# Nanobody variants against enoyl-[acyl-carrier-protein] reductase

Target, bacterial enoyl-[acyl-carrier-protein] reductase [NADH]: MSLNLSDKTYVIMGVANKHSIAWGIAQALDQAGATLIFTIMSDRFKKSLTKLTAELEHNKEPMIVNCDVSEDQDVENAFKEIKGKVDGIDGVVHAIAFANKEDIEGRYVDTSRDGFLHSLNISAYSLTKVANESKELMNEGGSIVTLTYLGGERAVPNYNLMGVSKSALESSVRYLAQDLGQDGIRVNAVSAGPIRTLSSKAVGDFSTILSEIEKRAPLKRNIDQIEVGNSVAFLLSDLASGVTGEVLHVDSGYHIVG

Starting nanobody, numbered sequentially: QVQLQESGGGLVQAGGSLRLSCAASGSSIEGYDLGWYRQAPGKLRELVAAIDDDLNTYYADSVKGRFTISRDNAKNTVYLQMNSLKAEDTAVYYCNALINIIGVELGYWGQGTQVTVSS

A model of the two together, with the target as the first chain:
């Protein structure tokens, strides 16, 4: 039995290509009948996104809005543009995080100041700004979902600065949930396990963690994009009306093994 | 991980052509979104062209029709063919690679190569 979201409109931030977790979320929401609006960090992603959305059932030619979340004015302009096109939205998926390679690899203590600030700006602060700019557009029972990872809870090899950024993000989820609960808006995170994609060949340490999950996670397998998408769809839906400030793990249970 | 090295810059007359190369090492460029940025003195770094693993391309309006980005995954290299060069194309050109892993975009940059267009 699938969710029915045919009367709902969601903004999805962070689809860069077919391997993006946000793409799995888009597919799950489209399968549930939702109307989708996409944001992209720059025009470099527009052709890829347009090809992907043409594969969707209910959102073949969606509204696509540029939104560089590192710039407050861009976020303001993006949601102003959305407000001009729709009467309201039912939620936002914030699937945006960034770090420079040199701040992920090597020793955390060597993290650059500029890299640190840039990662925190894009990966954590942007949720707060997006929440602020979208709240007046929210229909009754609005929902915001962001993506995190186990590296925000525990020190994970070669995650370094991104773990710090995800910790800040997870803390922000709690404070935003408290603030926006007064406005009837829920704020949650999904902590997604790694997903086997063609990208795993490009990052050698990634294939190691995929193998560890197959051996040690309670479910003995890696998750896929649609499984994350289904959990996000639940958190966005009215079925999750009592869920806010939560970090829901979608990782085959890997987070509970020591 | 991926390390990027640009080459092919230099001095060229207006109307001329250059081909920039960006060789990757340490890992394959498969799955990466590849791009060329440029930065002129006193200006912000700007995206010039990009190409993803499915060969979707992007070009800034200022270079459309004159520049062509391409990639050769077998040679682990991305190229920028620059034709009909103008004085305003003078800048340091940087190779960039992006990959999205578990919702995180990782960015890699080269050291840059100088392109100078003389009038």
């Amino acid at each position: 039995m699938s969710l029915n979201l045919s009367d709902k409109t969601y903004v999805i931030m962070g689809v860069a290509n077919k391997h993006s977790i946000a793409w799995g979320i888009a597919q799950a929401l489209d399968q549930a009948g939702a109307t989708l609006i996409f944001t992209i960090m720059s025009d470099r992603f527009k052709k890829s996104l347009t090809k992907l959305t043409a594969e969707l059932e209910h959102n073949k030619e969606p509204m696509i809005v540029n939104c560089d979340v590192s710039e407050d004015q861009d976020v303001e302009n993006a949601f102003k543009e959305i407000k001009g096109k729709v009467d309201g939205i039912d939620g936002v998926v914030h699937a945006i995080a960034f770090a420079n390679k040199e701040d992920i690899e090597g020793r955390y203590v060597d993290t650059s100041r500029d890299g640190f600030l840039h990662s925190l700006n894009i990966s954590a602060y942007s949720l707060t700004k997006v929440a602020n700019e979208s709240k007046e557009l929210m229909n009754e029972g609005g929902s915001i979902v962001t993506l995190t990872y186990l590296g925000g809870e525990r020190a994970v090899p070669n995650y370094n600065l991104m773990g710090v950024s995800k910790s800040a993000l997870e803390s922000s989820v709690r404070y935003l949930a408290q603030d926006l609960g007064q406005d009837g808006i829920r704020v949650n995170a999904v902590s997604a396990g790694p997903i086997r994609t063609l990208s795993s060949k490009a990052v050698g340490d990634f294939s190691t963690i995929l193998s560890e999950i197959e051996k040690r996670a309670p479910l003995k397998r890696n998750i896929d994009q649609i499984e994350v998408g289904n959990s996000v769809a639940f958190l966005l839906s009215d079925l999750a009306s009592g869920v806010t400030g939560e970090v829901l793990h979608v990782d085959s249970g890997y987070h509970i093994v020591g | 991980q991926v390390q990027l090295q640009e080459s092919g810059g230099g001095l060229v007359q207006a109307g001329g052509s250059l081909r920039l190369s960006c060789a990757a090492s340490g890992s394959s460029i498969e799955g990466y979104d590849l791009g060329w940025y440029r930065q002129a003195p006193g200006k912000l770094r700007e995206l010039v062209a990009a190409i993803d693993d499915d060969l979707n391309t992007y070009y800034a309006d200022s270079v459309k029709g004159r520049f062509t980005i391409s990639r050769d995954n077998a040679k682990n290299t991305v190229y920028l063919q620059m034709n009909s060069l103008k004085a305003e194309d003078t800048a340091v050109y940087y190779c960039n690679a992006l990959i999205n892993i578990i919702g995180v975009e990782l960015g890699y940059w080269g050291q840059g190569t100088q392109v100078t267009v003389s009038s």

All structures and binding effects described here are computed, not measured.

## CDR3 and CDR1 contacts

The first variant, p.Leu98Gly, removes a CDR3 side chain that rests against target Arg44. Predicted affinity decreases sharply, so the starting nanobody remains the parent sequence. Gly98 makes no stable contact, and binder Asn96 and Glu105 lose hydrogen bonds to target Arg44 and Ala99, respectively. The leucine probably both positions the arginine and steadies the loop.

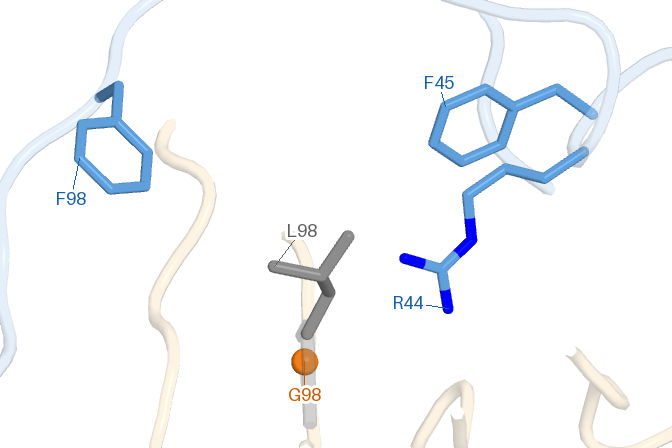
Mutation p.Leu98Gly near target Arg44, Phe45 and Phe98, with the old side chain gray, the new orange and target residues blue. Throughout, dashed lines are the polar contacts of just the one model drawn; a bond that most other predictions lack is treated as absent in the text.

Mutation p.Gly103Met enlarges a CDR3 residue that only grazes target Ile21 and residues 95–97. Predicted affinity is essentially unchanged, and the mutation is not kept. Met103 contacts target Ile21, Leu147, Tyr149 and Ala192, and its backbone bonds to Lys166. Lost packing between binder Val104 and target Ala97 may offset these gains.

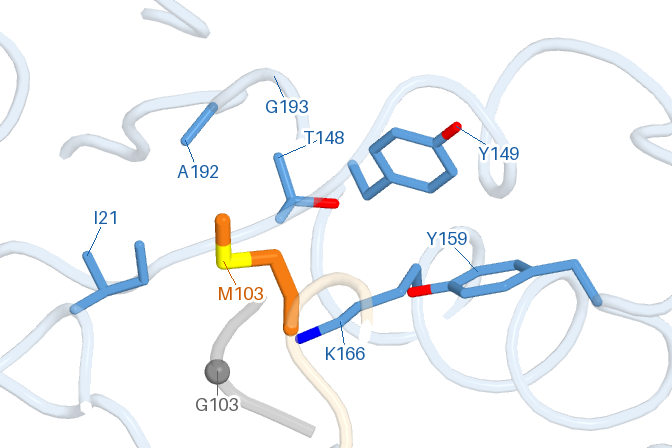
Mutation p.Gly103Met among target Ile21, Tyr149, Lys166 and Ala192.

The next variant combines p.Gly31Val, at a CDR1 position skimming target Ser199, with p.Ile102Leu, at a CDR3 position against target Ile21, Tyr149, Pro194 and Phe206. Predicted affinity increases, and this becomes the parent sequence. Val31 meets target Leu198 and Ser199, while Leu102 keeps all its partners but Ile21. Binder Leu98 and Leu106 also gain target Phe45 and Ile104, respectively. Added nonpolar packing is a plausible cause, though neither mutation can be credited alone.

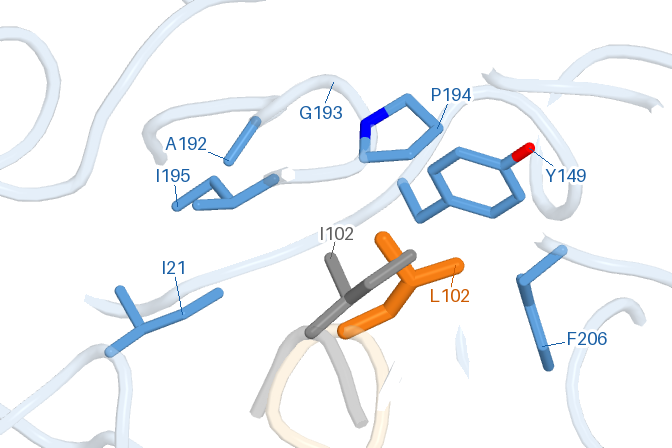
Mutation p.Ile102Leu among target Ile21, Tyr149, Pro194 and Phe206.

Together, p.Val31Phe and p.Leu98Gln replace the valine beside target Leu198 and Ser199 and the leucine on target Arg44 and Phe45. A large decrease in predicted affinity follows. Phe31 additionally reaches target Ala202, while Gln98 trades packing for a hydrogen bond to Arg44 and binder Asn96 loses its own. The glutamine is the likelier cause, given the first variant, but is not tested alone.

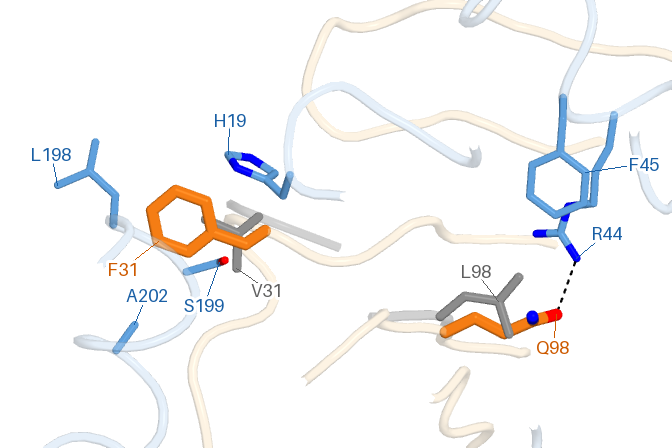
Mutations p.Val31Phe and p.Leu98Gln with target Arg44, Phe45, Leu198, Ser199 and Ala202.

Mutation p.Gly103Leu returns to the glycine lying loosely by target Ile21, Ala95 and Ala97. Predicted affinity holds about level. Leu103 meets target Ile21, Leu147 and Thr148, and its binder neighbors engage target Tyr159. As with methionine, binder Val104 loses target Ala97, suggesting that bulk here mostly exchanges one set of contacts for another.

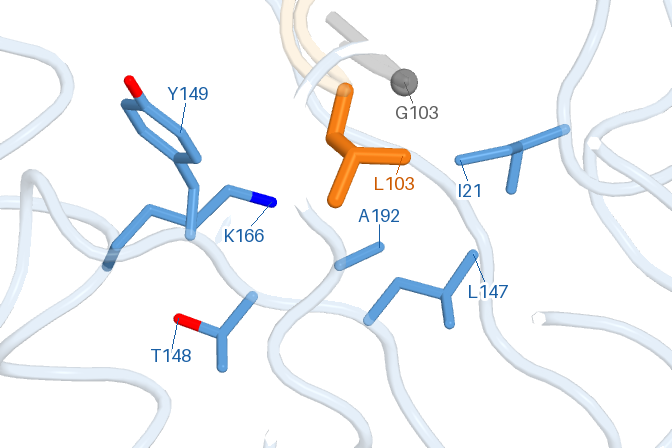
Mutation p.Gly103Leu beside target Ile21, Leu147 and Thr148.

## Around target Arg44 and the flanking surfaces

In the next variant, p.Ala50Glu alters a CDR2 residue touching target Arg44, and p.Leu106Met a CDR3 residue touching target Ile104. Predicted affinity decreases steeply. Met106 shifts to target Val203. Binder Glu50 and Glu105 form salt bridges with Arg44, but binder Asn96 and Leu98 lose their hold on it. The new charge pairs may not repay that disruption, although the methionine could also contribute.

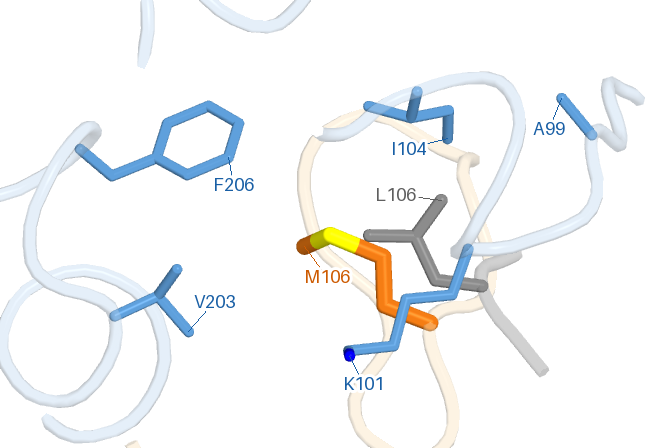
Mutation p.Leu106Met near target Ile104 and Val203.

The pair p.Gly35Thr and p.Leu98Ile changes a CDR1 glycine that grazes target Arg44 and the leucine against Arg44 and Phe45. The result is a large decrease in predicted affinity. Both new residues make only marginal contact with the arginine, and binder Tyr37, Ala50 and Asn96 all lose it. Side chains that branch close to the backbone may fit poorly here.

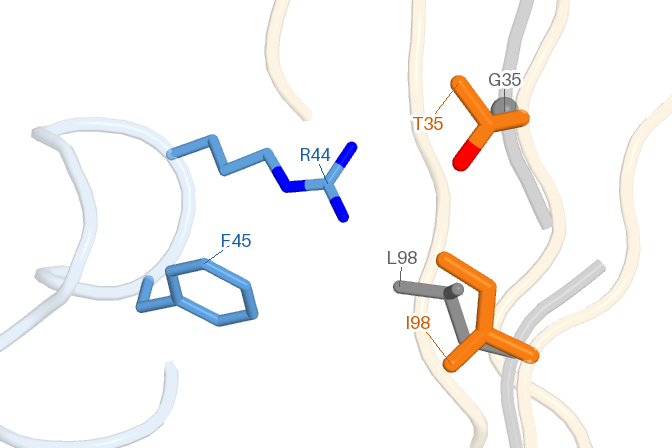
Mutations p.Gly35Thr and p.Leu98Ile beside target Arg44 and Phe45.

Mutation p.Val31Tyr places a ring where valine contacts target Leu198 and Ser199. There is no appreciable change in predicted affinity. Tyr31 keeps both partners and adds target Ala202, while binder Leu106 loses target Ile104. This tolerance for a ring further implicates Gln98 in the earlier double mutant with Phe31.

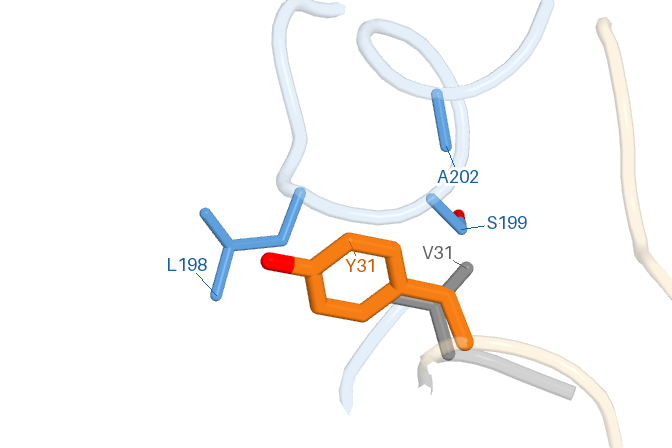
Mutation p.Val31Tyr beside target Leu198, Ser199 and Ala202.

Next, p.Asn56Gly removes a CDR2 side chain lying on target Lys47, and p.Tyr108Leu replaces a CDR3 ring lying on target Lys101. Predicted affinity stays about the same. Both contacts fade, while binder Asp54 gains a salt bridge to target Lys51 and binder Leu106 meets target Ala99. The original contacts seem either minor or readily compensated.

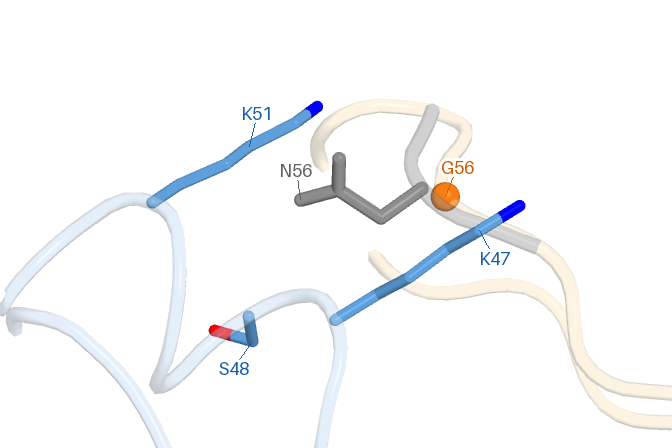
Mutation p.Asn56Gly near target Lys47, Ser48 and Lys51.

Another variant joins p.Asp33Tyr, at the CDR1 salt bridge to target Arg44, with p.Leu102Val, at the contact with target Tyr149, Pro194 and Phe206. Predicted affinity decreases. Tyr33 lies against target Arg44 and Phe45 and hydrogen-bonds to the arginine's backbone, while Val102 exchanges target Tyr149 for Ile21. The lost charge, the shorter side chain at 102, or both could be responsible.

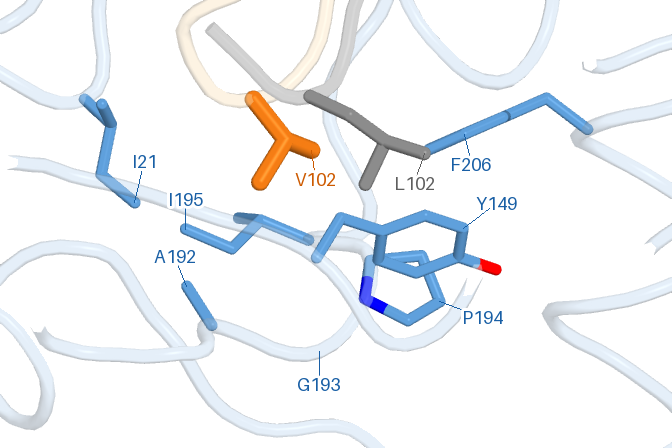
Mutation p.Leu102Val among target Ile21, Tyr149, Pro194 and Phe206.

With p.Gly35His, a ring replaces the glycine at the edge of target Arg44. Predicted affinity decreases greatly. His35 touches and hydrogen-bonds to the arginine, but binder Tyr37, Asn96 and Leu98 lose their interactions with it. Consistent with the threonine variant, glycine probably leaves room that the arginine needs.

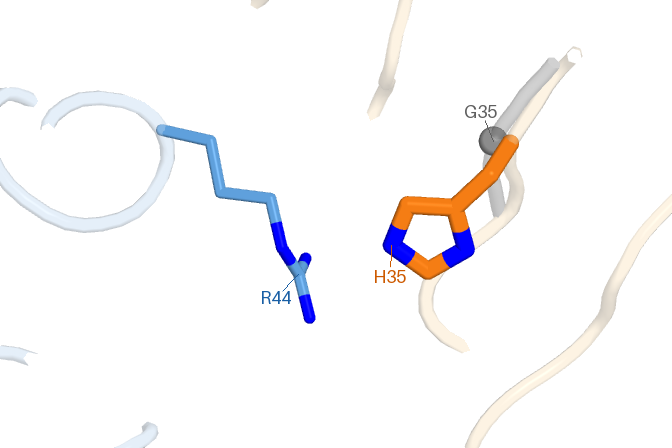
Mutation p.Gly35His beside target Arg44.

Mutation p.Asp33Leu swaps the aspartate paired with target Arg44 for a nonpolar residue of similar size. This brings a sharp decrease in predicted affinity. Leu33 contacts target Arg44 and Phe45, but the salt bridge is gone and binder Asn96 and Leu98 disengage from the arginine. Packing appears to be a poor substitute for charge here.

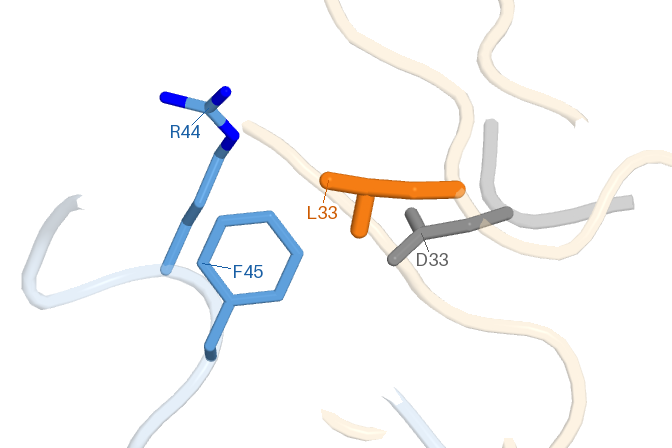
Mutation p.Asp33Leu beside target Arg44 and Phe45.

## CDR3 along target residues 19–20 and 98–101

Mutation p.Tyr108Asp introduces an acid where the ring rests on target Lys101. Predicted affinity is little changed. Asp108 keeps the contact and adds a salt bridge, and binder Tyr32 also bonds to the lysine, while binder Leu98 loses target Phe45. The cost of stripping water from the charges may cancel the gain.

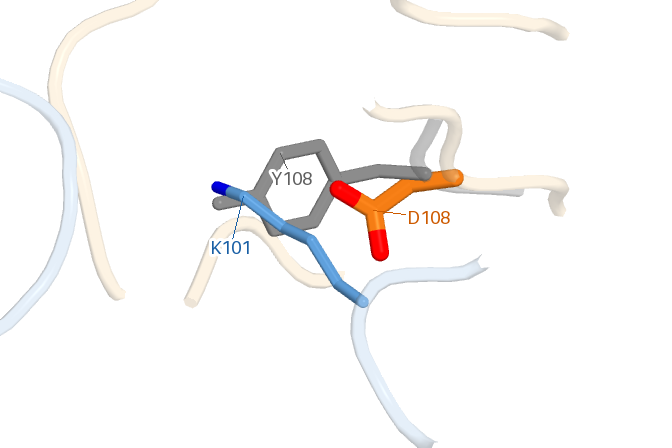
Mutation p.Tyr108Asp beside target Lys101.

In p.Asn100Pro, proline replaces a CDR3 residue that only brushes target Ser20 and Ser199. Predicted affinity increases, and the mutation joins the parent sequence. Pro100 sits against target His19 and Ser20, although binder Ile101 loses target Ser200. Besides packing, proline restricts the backbone and may hold the loop near its bound shape.

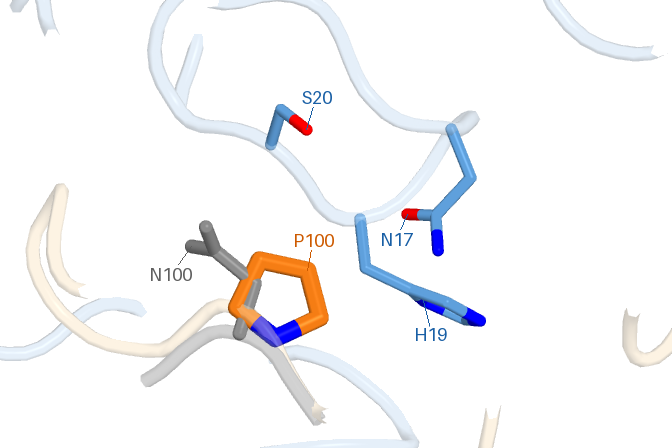
Mutation p.Asn100Pro near target Asn17, His19 and Ser20.

Mutation p.Gly107Ala adds a methyl group to a CDR3 residue whose backbone hydrogen-bonds to that of target Ala99 and Lys101. An increase in predicted affinity makes this the new parent sequence. Ala107 preserves those bonds and reaches target Phe98, while binder Val104 gains target Ala99. Alanine probably adds nonpolar contact while reducing flexibility in the paired segment.

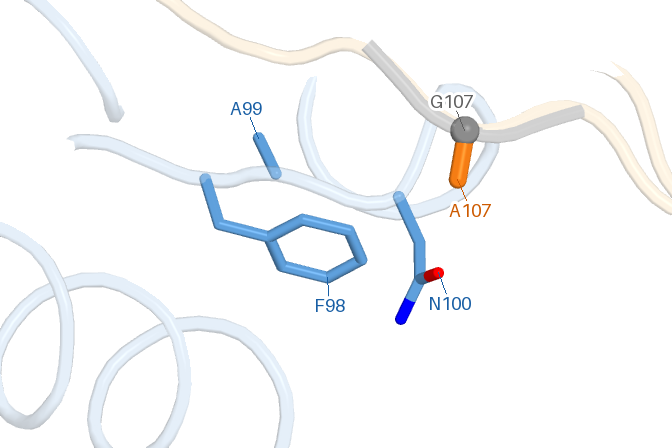
Mutation p.Gly107Ala alongside target Phe98, Ala99 and Asn100.

## Polar contacts with the target helix at Arg44 and Ser48

Mutation p.Asn96Lys replaces the CDR3 amide that hydrogen-bonds to target Arg44. Predicted affinity decreases strongly. Lys96 puts a positive charge near the arginine, which loses contact with binder Ala50 and Leu98. Repulsion probably compounds the loss of the hydrogen bond.

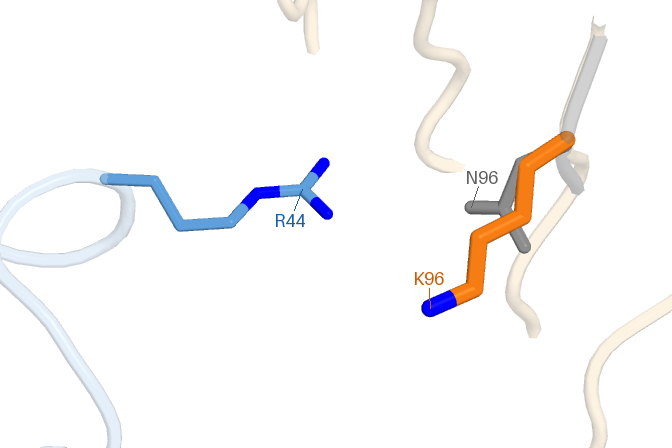
Mutation p.Asn96Lys beside target Arg44.

In CDR2, p.Asp52Gly removes a side chain hydrogen-bonded to target Ser48. The variant shows decreased predicted affinity. Gly52 has no lasting contact, and binder Asp54 bonds to Ser48 while giving up its salt bridge to target Lys18. Asp52 may therefore leave its neighbor free to pair with the lysine. CDR3 also loses backbone hydrogen bonds to target Tyr159 and Lys166, which the local contacts do not explain.

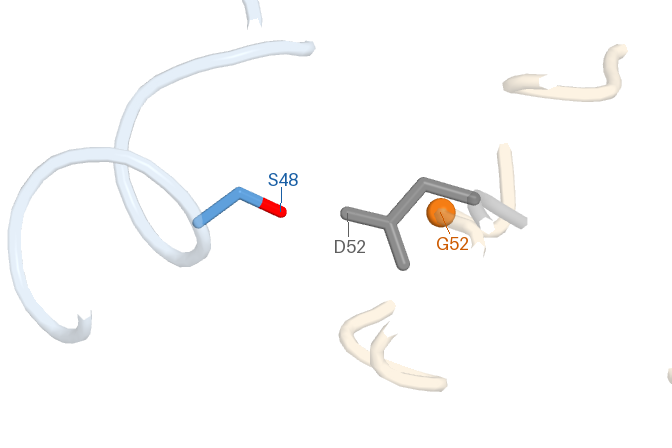
Mutation p.Asp52Gly beside target Ser48.

## The interface as a whole

The best design carries p.Gly31Val, p.Asn100Pro, p.Ile102Leu and p.Gly107Ala. Its predicted affinity is far higher than the starting nanobody's, and its interface is modelled with confidence.

Final sequence: QVQLQESGGGLVQAGGSLRLSCAASGSSIEVYDLGWYRQAPGKLRELVAAIDDDLNTYYADSVKGRFTISRDNAKNTVYLQMNSLKAEDTAVYYCNALIPILGVELAYWGQGTQVTVSS

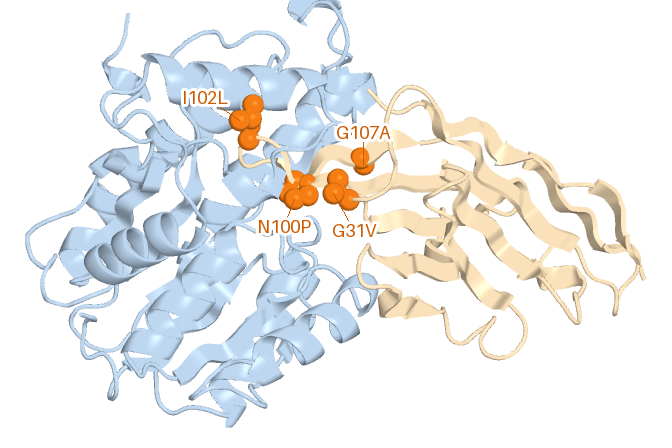
The final complex, with the target pale blue, the binder pale orange and side chains that differ from the start as orange spheres.

The predictions favor an intact cradle for target Arg44, formed on the binder by an acid at 33, hydrogen bonds from Tyr37 and Asn96, leucine at 98, glycine at 35 and probably a small residue at 50. Every large decrease in predicted affinity coincides with loss of the Asn96 bond to this arginine. Nearby, the models favor keeping binder Asp52 against target Ser48.

Along CDR3, they favor proline at 100, a nonpolar residue such as leucine at 102 against target Tyr149, Pro194 and Phe206, and alanine at 107, with the backbone of binder residues 105 and 107 paired to the target's. Binder positions 31, 103 and 108 tolerate varied side chains. The changes to avoid are crowding target Arg44, removing its acidic partner or placing a positive charge beside it, even when the new residue makes contacts of its own.